Target: L-dopachrome isomerase from Alphaproteobacteria (the sequence may be one domain of it).

Target sequence: MPFLLIKTNIPLDKTMRETVLNQASTVIARTTGKPEKFIMVNVCSGEDLLFGAKSAPAVYMEMKSVGLSQGLVPVLSKALTEMIESRLQVPGNRIYIEFSSVPGHMWGYNGTTF

Starting binder, an 81-residue minibinder: GEYTQEERDELKEYALFAMPEDYGDATIQDAKDFLESLSDEELAELIALLREARENLGKRRYYIRRLKETIRRLFRKKRNQ

This is the structural model for those sequences.
């Protein structure tokens, strides 16, 4: 049950937002083996975002998932970073990602929890 | 068992993902009920595949596929009992 939040100071038009959403969902599905049916992605573009005291392009991401293994985190970090570099032309040294493994009883879906 | 809560939670996810669609969309309770129906040996089989997928990242896709296939086999077995 993955959720990815993407925040960037880059203004993205609707086509680019849709591209980022779809590519992120595909990357998560391929990397985790979890079906896209249960993957949720949100993109917030045009944010006020400062990194290294500079307003140059930057991206912050949060990925939350039930049962996220520690060994998978570096693979997800690399794959998501490469997708952002390719699609938004943001260098990897201006990309932060936080990962959280959520206990099943703290994750609600369809009116209940795991 | 000596299975961690994280492993049990992830196993519940894959049970939900792998359950056959011929009964409609499975629920979290359906996945829990299925896993509770398993013998210790059957559960150990699923956990062993899950652990390989978590530890052997070079073969992760293979072990995830094996895990889903094994869940489907066991689900059909329980239906026929």
């Amino acid at each position: 049950m993955p959720f990815l939040l993407i925040k960037t100071n880059i203004p993205l038009d609707k086509t680019m937002r849709e591209t980022v959403l779809n590519q992120a969902s595909t990357v998560i599905a391929r990397t985790t083996g979890k079906p896209e049916k249960f993957i949720m992605v949100n993109v917030c573009s045009g944010e006020d975002l400062l990194f290294g005291a500079k307003s140059a392009p930057a991206v912050y991401m949060e990925m939350k998932s039930v049962g996220l293994s520690q060994g998978l985190v570096p693979v997800l970090s690399k794959a998501l970073t490469e997708m952002i570099e390719s699609r938004l032309q943001v260098p990897g040294n201006r990309i932060y990602i936080e990962f959280s493994s959520v206990p099943g009883h703290m994750w609600g879906y369809n009116g209940t929890t795991f | 068992g000596e299975y961690t809560q994280e492993e049990r939670d992830e196993l519940k996810e894959y049970a939900l993902f792998a359950m056959p669609e011929d009964y409609g969309d499975a629920t979290i309770q359906d996945a829990k009920d299925f896993l509770e129906s398993l013998s210790d040996e059957e559960l150990a089989e699923l956990i062993a595949l899950l652990r390989e997928a978590r530890e052997n990242l070079g073969k992760r896709r293979y072990y995830i596929r094996r895990l889903k296939e094994t869940i489907r086999r066991l689900f059909r077995k329980k239906r026929n009992q």

Structures and outcomes here are computed, not measured: each verdict on binding is a prediction that rests on a scored model of the interface. "The reference" means the best design so far, beginning with the starting binder.

## Variant 1: E6→K and D9→P

Two mutations fall together in the binder's helix 1, E6→K and D9→P. How does the pair compare with the reference?

Prediction: this variant is predicted to bind far worse, so the reference stays. In the reference, E6 lies against target G67 and hydrogen-bonds to S101, while D9 touches G104 and hydrogen-bonds to its backbone. The model finds no settled placement for K6 or P9. A likely reason is that lysine reverses one charge and proline's side chain cannot hydrogen-bond, but the two effects are not separated.

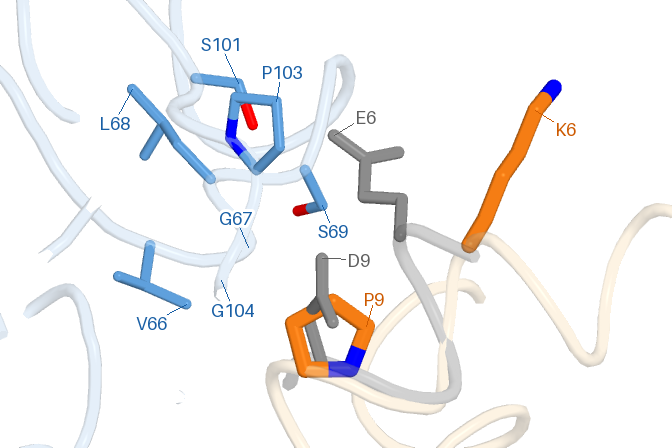
Close-up of E6→K and D9→P, with old side chains gray, new ones orange and target residues including G67, S101 and G104 blue. Each close-up shows one of several predicted models, with close polar atoms joined by dashes; only those that persist from model to model count as bonds in the text.

## Variant 2: F17→M

F17, also in helix 1, becomes methionine. Does F17→M help, hurt or do nothing?

Prediction: the mutation is expected to hurt, and F17 is kept. Both side chains rest on the same three target residues, K34, P35 and F38, so the contacts do not explain the loss. The missing aromatic ring may matter, though that is only an inference.

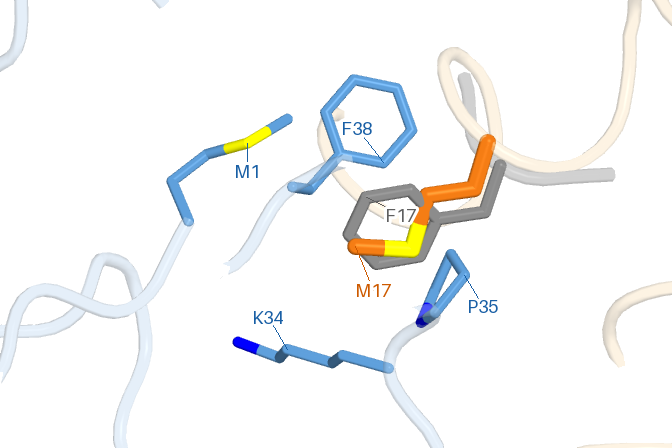
Close-up of F17→M beside target residues M1, K34, P35 and F38.

## Variant 3: E13→K and L16→F

One helix turn is altered at two places, E13→K and L16→F. What becomes of predicted binding?

Prediction: it becomes far worse, and neither mutation is carried forward. E13 forms a salt bridge with target K34, hydrogen-bonds to the backbone of M1 and touches V66 and F114; L16 covers F38 and F114. Neither new side chain is placed with confidence. Lysine at 13 would probably repel K34, since both are positive, but the share owed to L16→F is unknown.

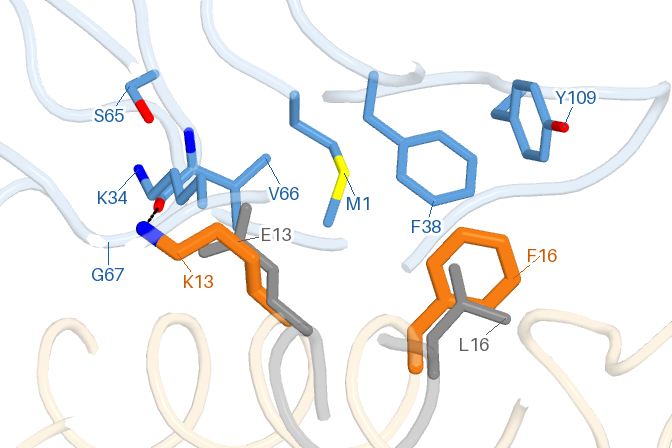
Close-up of E13→K and L16→F near target residues M1, K34, V66 and F38.

## Variant 4: E13→A and Y14→F

Here E13→A removes a charged side chain and Y14→F removes only a hydroxyl. Is the pair beneficial, neutral or deleterious?

Prediction: the pair is predicted to be deleterious, so the reference is unchanged. A13 reaches only M1, giving up the salt bridge with K34 and the contacts with V66 and F114. F14 loses Y14's hydrogen bond to the backbone of T32 and sits only loosely near T32, G33 and K34. The lost charge at 13 is a plausible cause, but this variant alone cannot assign it.

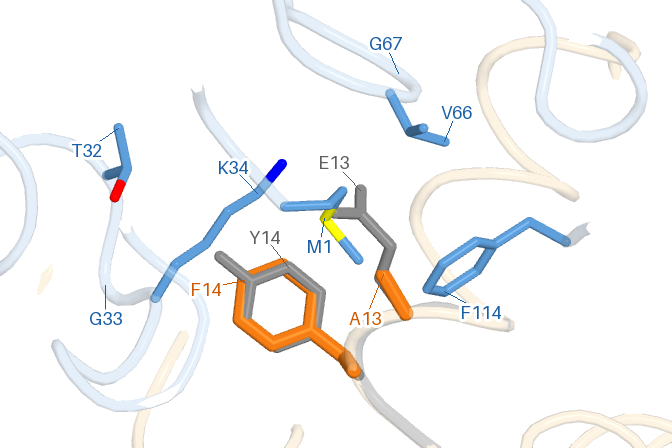
Close-up of E13→A and Y14→F near target residues M1, T32, K34 and F114.

## Variant 5: Y14→L

Now position 14 changes alone, with Y14→L. How does leucine fare?

Prediction: this variant is predicted to bind worse, and Y14 stays. The hydrogen bond to the backbone of T32 disappears, and L14 settles on no target residue. L16 also loses F38, while L57 gains L72. Leucine has neither tyrosine's hydroxyl nor its aromatic ring, which may be why it finds no hold here.

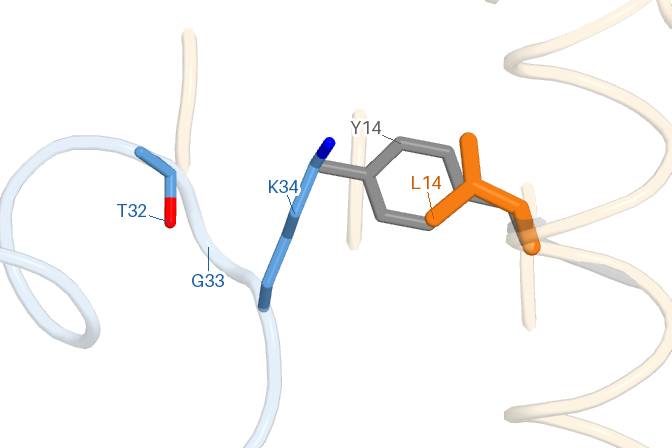
Close-up of Y14→L near target residues T32, G33 and K34.

## Variant 6: Y14→F

The same position is tested with Y14→F, on its own this time. Does losing just the hydroxyl matter?

Prediction: the mutation is expected to help, and F14 joins the reference. The hydrogen bond to T32 is gone, but the ring now lies against target G33 and K34, and nearby E10 gains a salt bridge with K34. The aromatic surface appears to be worth more here than the hydroxyl. The result also suggests that E13→A was the costly half of variant 4.

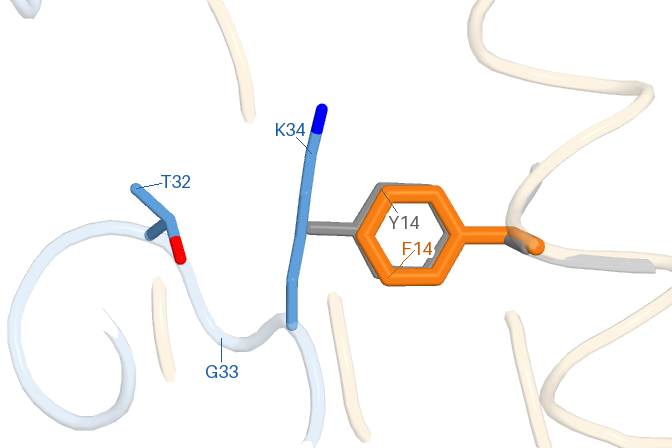
Close-up of Y14→F near target residues T32, G33 and K34.

## Variant 7: I28→S

I28 stands at the start of helix 2. What does the small, polar serine do there?

Prediction: I28→S is predicted to be deleterious and is dropped. I28 touches target Y109, T113 and F114. S28 keeps F114 and gains a hydrogen bond to the backbone of T113, but it loses Y109, and K12 lets go of F114. The new hydrogen bond probably does not repay the lost nonpolar contact.

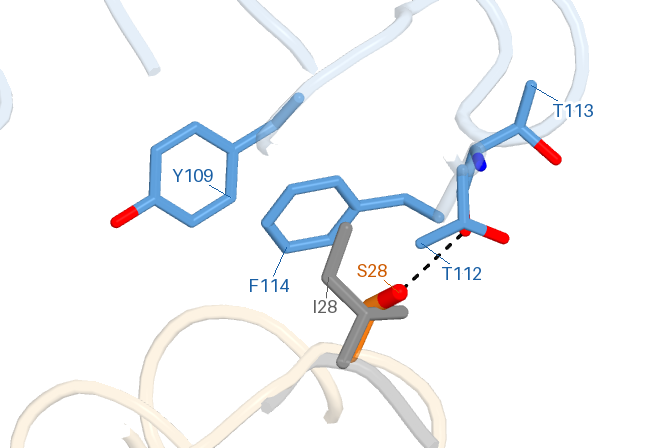
Close-up of I28→S near target residues Y109, T112, T113 and F114.

## Variant 8: E10→Q

E10→Q keeps the size of this helix 1 side chain but removes its charge. Which way does binding move?

Prediction: it moves the wrong way; the variant is predicted to bind more weakly, and E10 remains. Q10 touches G67 and hydrogen-bonds to its backbone, but the salt bridge with target K34 is lost. F14 also loses K34, and R60 loses T32, against small gains by I28 at T112 and I64 at G33. The missing negative charge is the likeliest reason.

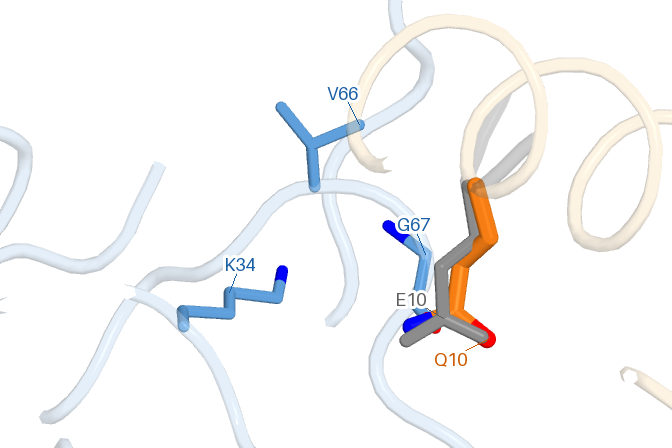
Close-up of E10→Q near target residues K34, V66 and G67.

## Variant 9: F14→Y and F17→V

F14→Y restores the original tyrosine, while F17→V shrinks a neighboring aromatic. What is the joint effect?

Prediction: binding is predicted to be far worse, and both phenylalanines stay. In the reference, F14 covers target G33 and K34, and F17 covers M1, K34, P35 and F38. Neither replacement has a reliable modeled position. Valine is much smaller than phenylalanine and may leave this patch uncovered, but the mutations are not separated.

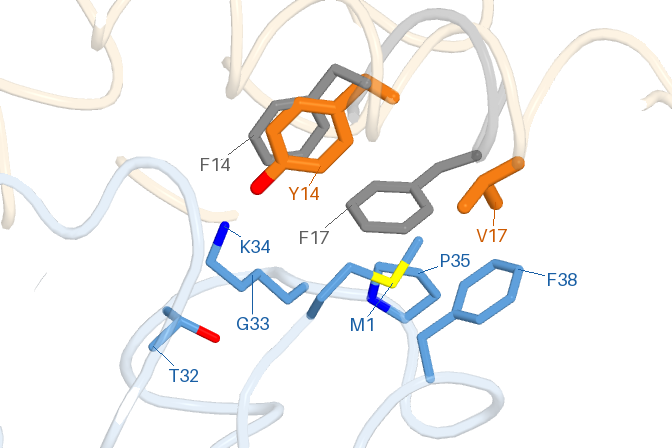
Close-up of F14→Y and F17→V near target residues M1, G33, K34 and F38.

## Variant 10: I28→F

Position 28 returns, this time with a large aromatic: I28→F. Is bigger better?

Prediction: no, the variant is predicted to bind worse, and I28 holds its place. F28 keeps Y109, T113 and F114 and adds M1. Elsewhere, D9 gains V66, but E6 loses G67 and F14 loses K34. The extra bulk may disturb these neighbors.

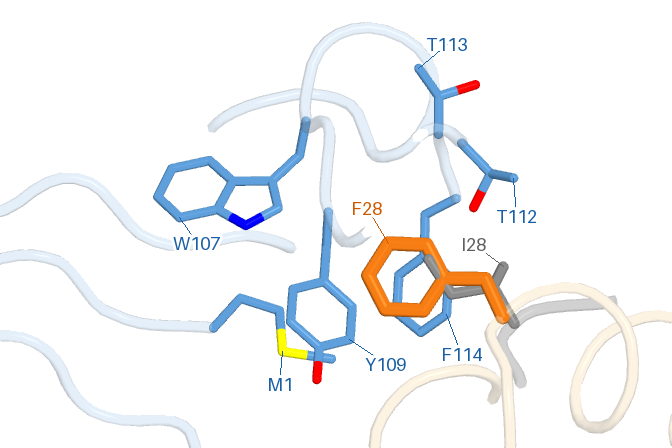
Close-up of I28→F near target residues M1, Y109, T113 and F114.

## Variant 11: K32→T

K32, in helix 2, becomes the shorter, uncharged threonine. How much does K32→T change?

Prediction: a great deal, since binding is expected to be far worse; K32 is retained. Its side chain hydrogen-bonds to the backbone of target T113 and lies on F114, whereas T32 of the binder has no steady contact. E10 and F14 also lose K34, though I28 gains T112. Threonine is probably too short to reach.

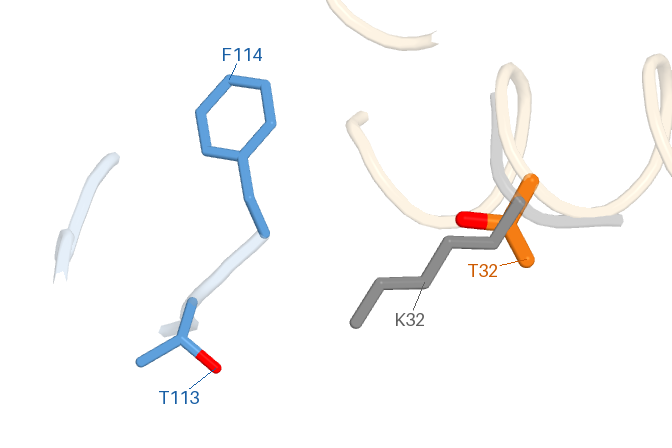
Close-up of K32→T near target residues T113 and F114.

## Variant 12: P20→D

P20, in helix 1, has no steady target contact. What follows from P20→D?

Prediction: the variant is predicted to bind more tightly, and D20 enters the reference. It forms a salt bridge with target K37 and touches F38, while I28 gains T112. In exchange, E10 loses its salt bridge with K34 and K68 its hydrogen bond to the backbone of G33. Placing a negative charge by a lysine is the likely benefit.

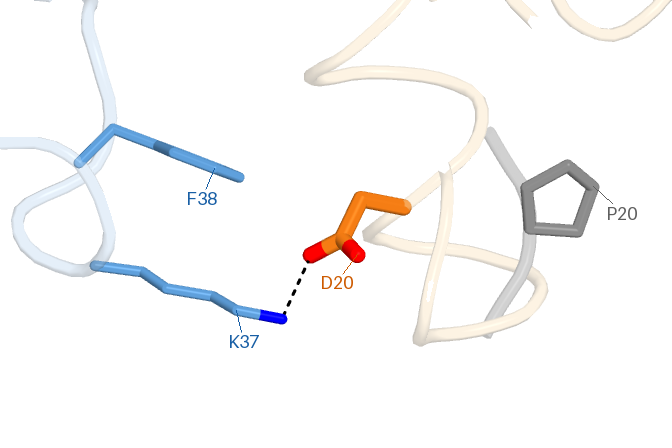
Close-up of P20→D near target residues K37 and F38, with the old binder laid onto the new pose.

## Variant 13: I28→P and K68→F

I28→P in helix 2 is joined by K68→F in helix 4. How does the double variant do?

Prediction: together the mutations are predicted to be beneficial, and both are carried forward. P28 keeps all four of I28's contacts: Y109, T112, T113 and F114. K68 only brushed G33, while F68 rests on P35. E10 regains its salt bridge with K34 and touches G67, though F14 loses G33. Swapping a charged side chain for a nonpolar one beside proline may help, but neither mutation can claim the gain alone.

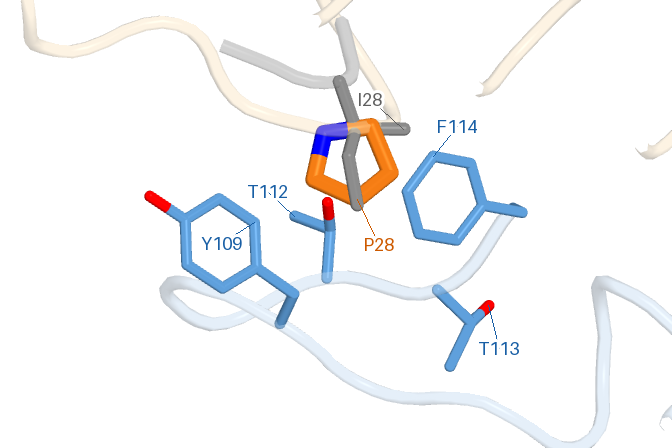
Close-up of I28→P near target residues Y109, T112, T113 and F114.

## Variant 14: F17→M

F17→M is tried again, now in the improved reference. Does the new background change the answer?

Prediction: this time the mutation is predicted to be neutral, and F17 stays. M17 keeps K34, P35 and F38 but loses M1, and E10 no longer lies against K34. The contacts do not show why the earlier penalty vanishes.

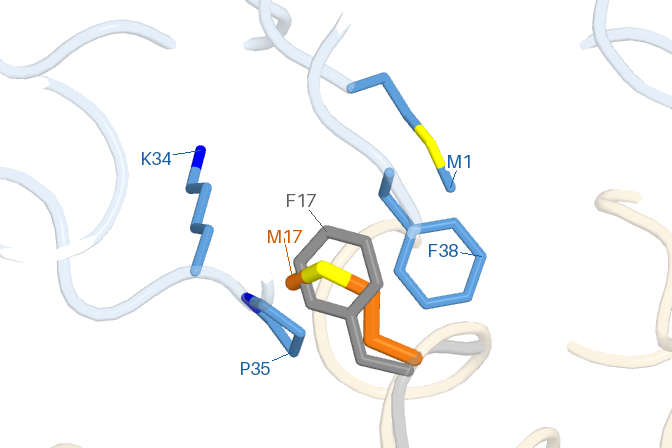
Close-up of F17→M near target residues M1, K34, P35 and F38.

## Variant 15: S39→T

S39→T adds one methyl group in a binder loop. Does predicted binding shift?

Prediction: it barely moves, and the reference stands. Neither side chain has a steady target contact, so little change is unsurprising.

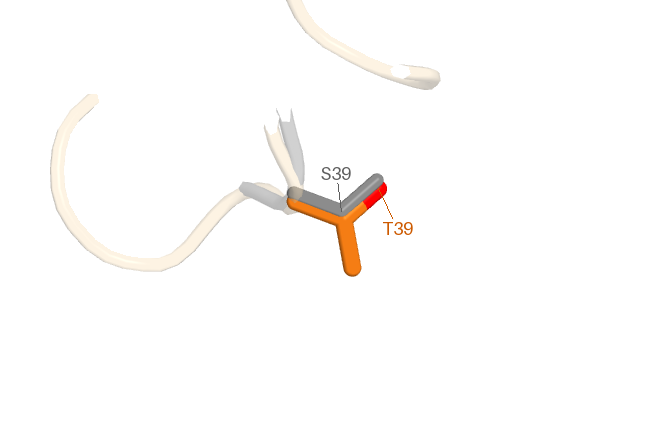
Close-up of S39→T, with no target residue close enough to be drawn.

## Variant 16: L57→P

L57, in another loop, becomes proline. Is L57→P a gain, a loss or neither?

Prediction: neither; the variant is predicted to be neutral and is not adopted. L57 lies loosely near target G71, L72 and V75, and P57 touches V75 alone. E10 loses G67. A weak contact replaced by another nonpolar one may explain the small effect.

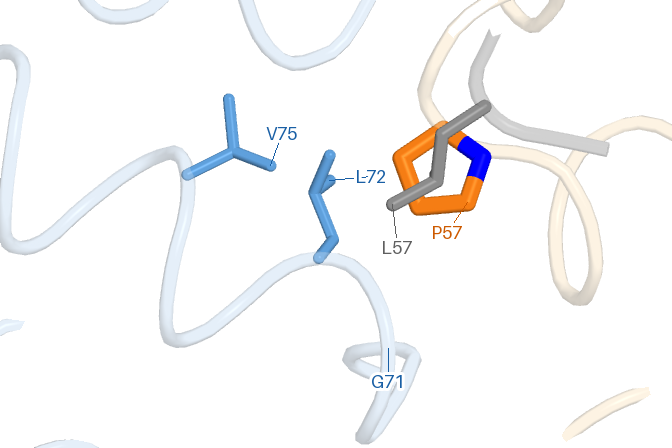
Close-up of L57→P near target residues G71, L72 and V75.

## The final design

The overall best is the reference from variant 13, carrying Y14→F, P20→D, I28→P and K68→F. It is predicted to bind far better than the starting design.

Final sequence: GEYTQEERDELKEFALFAMDEDYGDATPQDAKDFLESLSDEELAELIALLREARENLGKRRYYIRRLFETIRRLFRKKRNQ

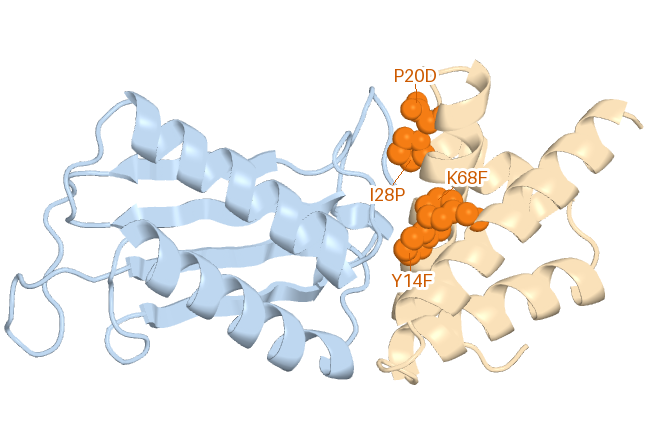
The whole final complex, with the target pale blue, the binder pale orange and the side chains that differ from the start shown as orange spheres.

## What this target wants from a binder

The predictions favor a helix 1 that sets acids against the target's lysines. E10 and E13 face K34, and D20 faces K37. Keep the charge at 10 and 13: E10→Q is predicted to hurt, as are both variants that change E13, though those carried second mutations. E6 and D9 also look worth keeping, but they were only changed together.

Between the acids, the helix needs nonpolar cover. Position 14 favors phenylalanine over tyrosine and leucine. F17 is the safe choice at 17, since methionine is worse in one background and neutral in another. L16 covers F38 and F114, but it was tested only alongside E13→K.

In helix 2, K32 should stay long and able to hydrogen-bond near T113 and F114. Position 28 favors a compact nonpolar side chain; serine and phenylalanine both lose ground, and proline is supported only together with K68→F. That phenylalanine, beside P35, carries the same doubt.

Avoid placing positive charge opposite K34, and avoid trimming side chains that already hold the target. Positions 39 and 57 tolerate the changes tried, so they offer little leverage.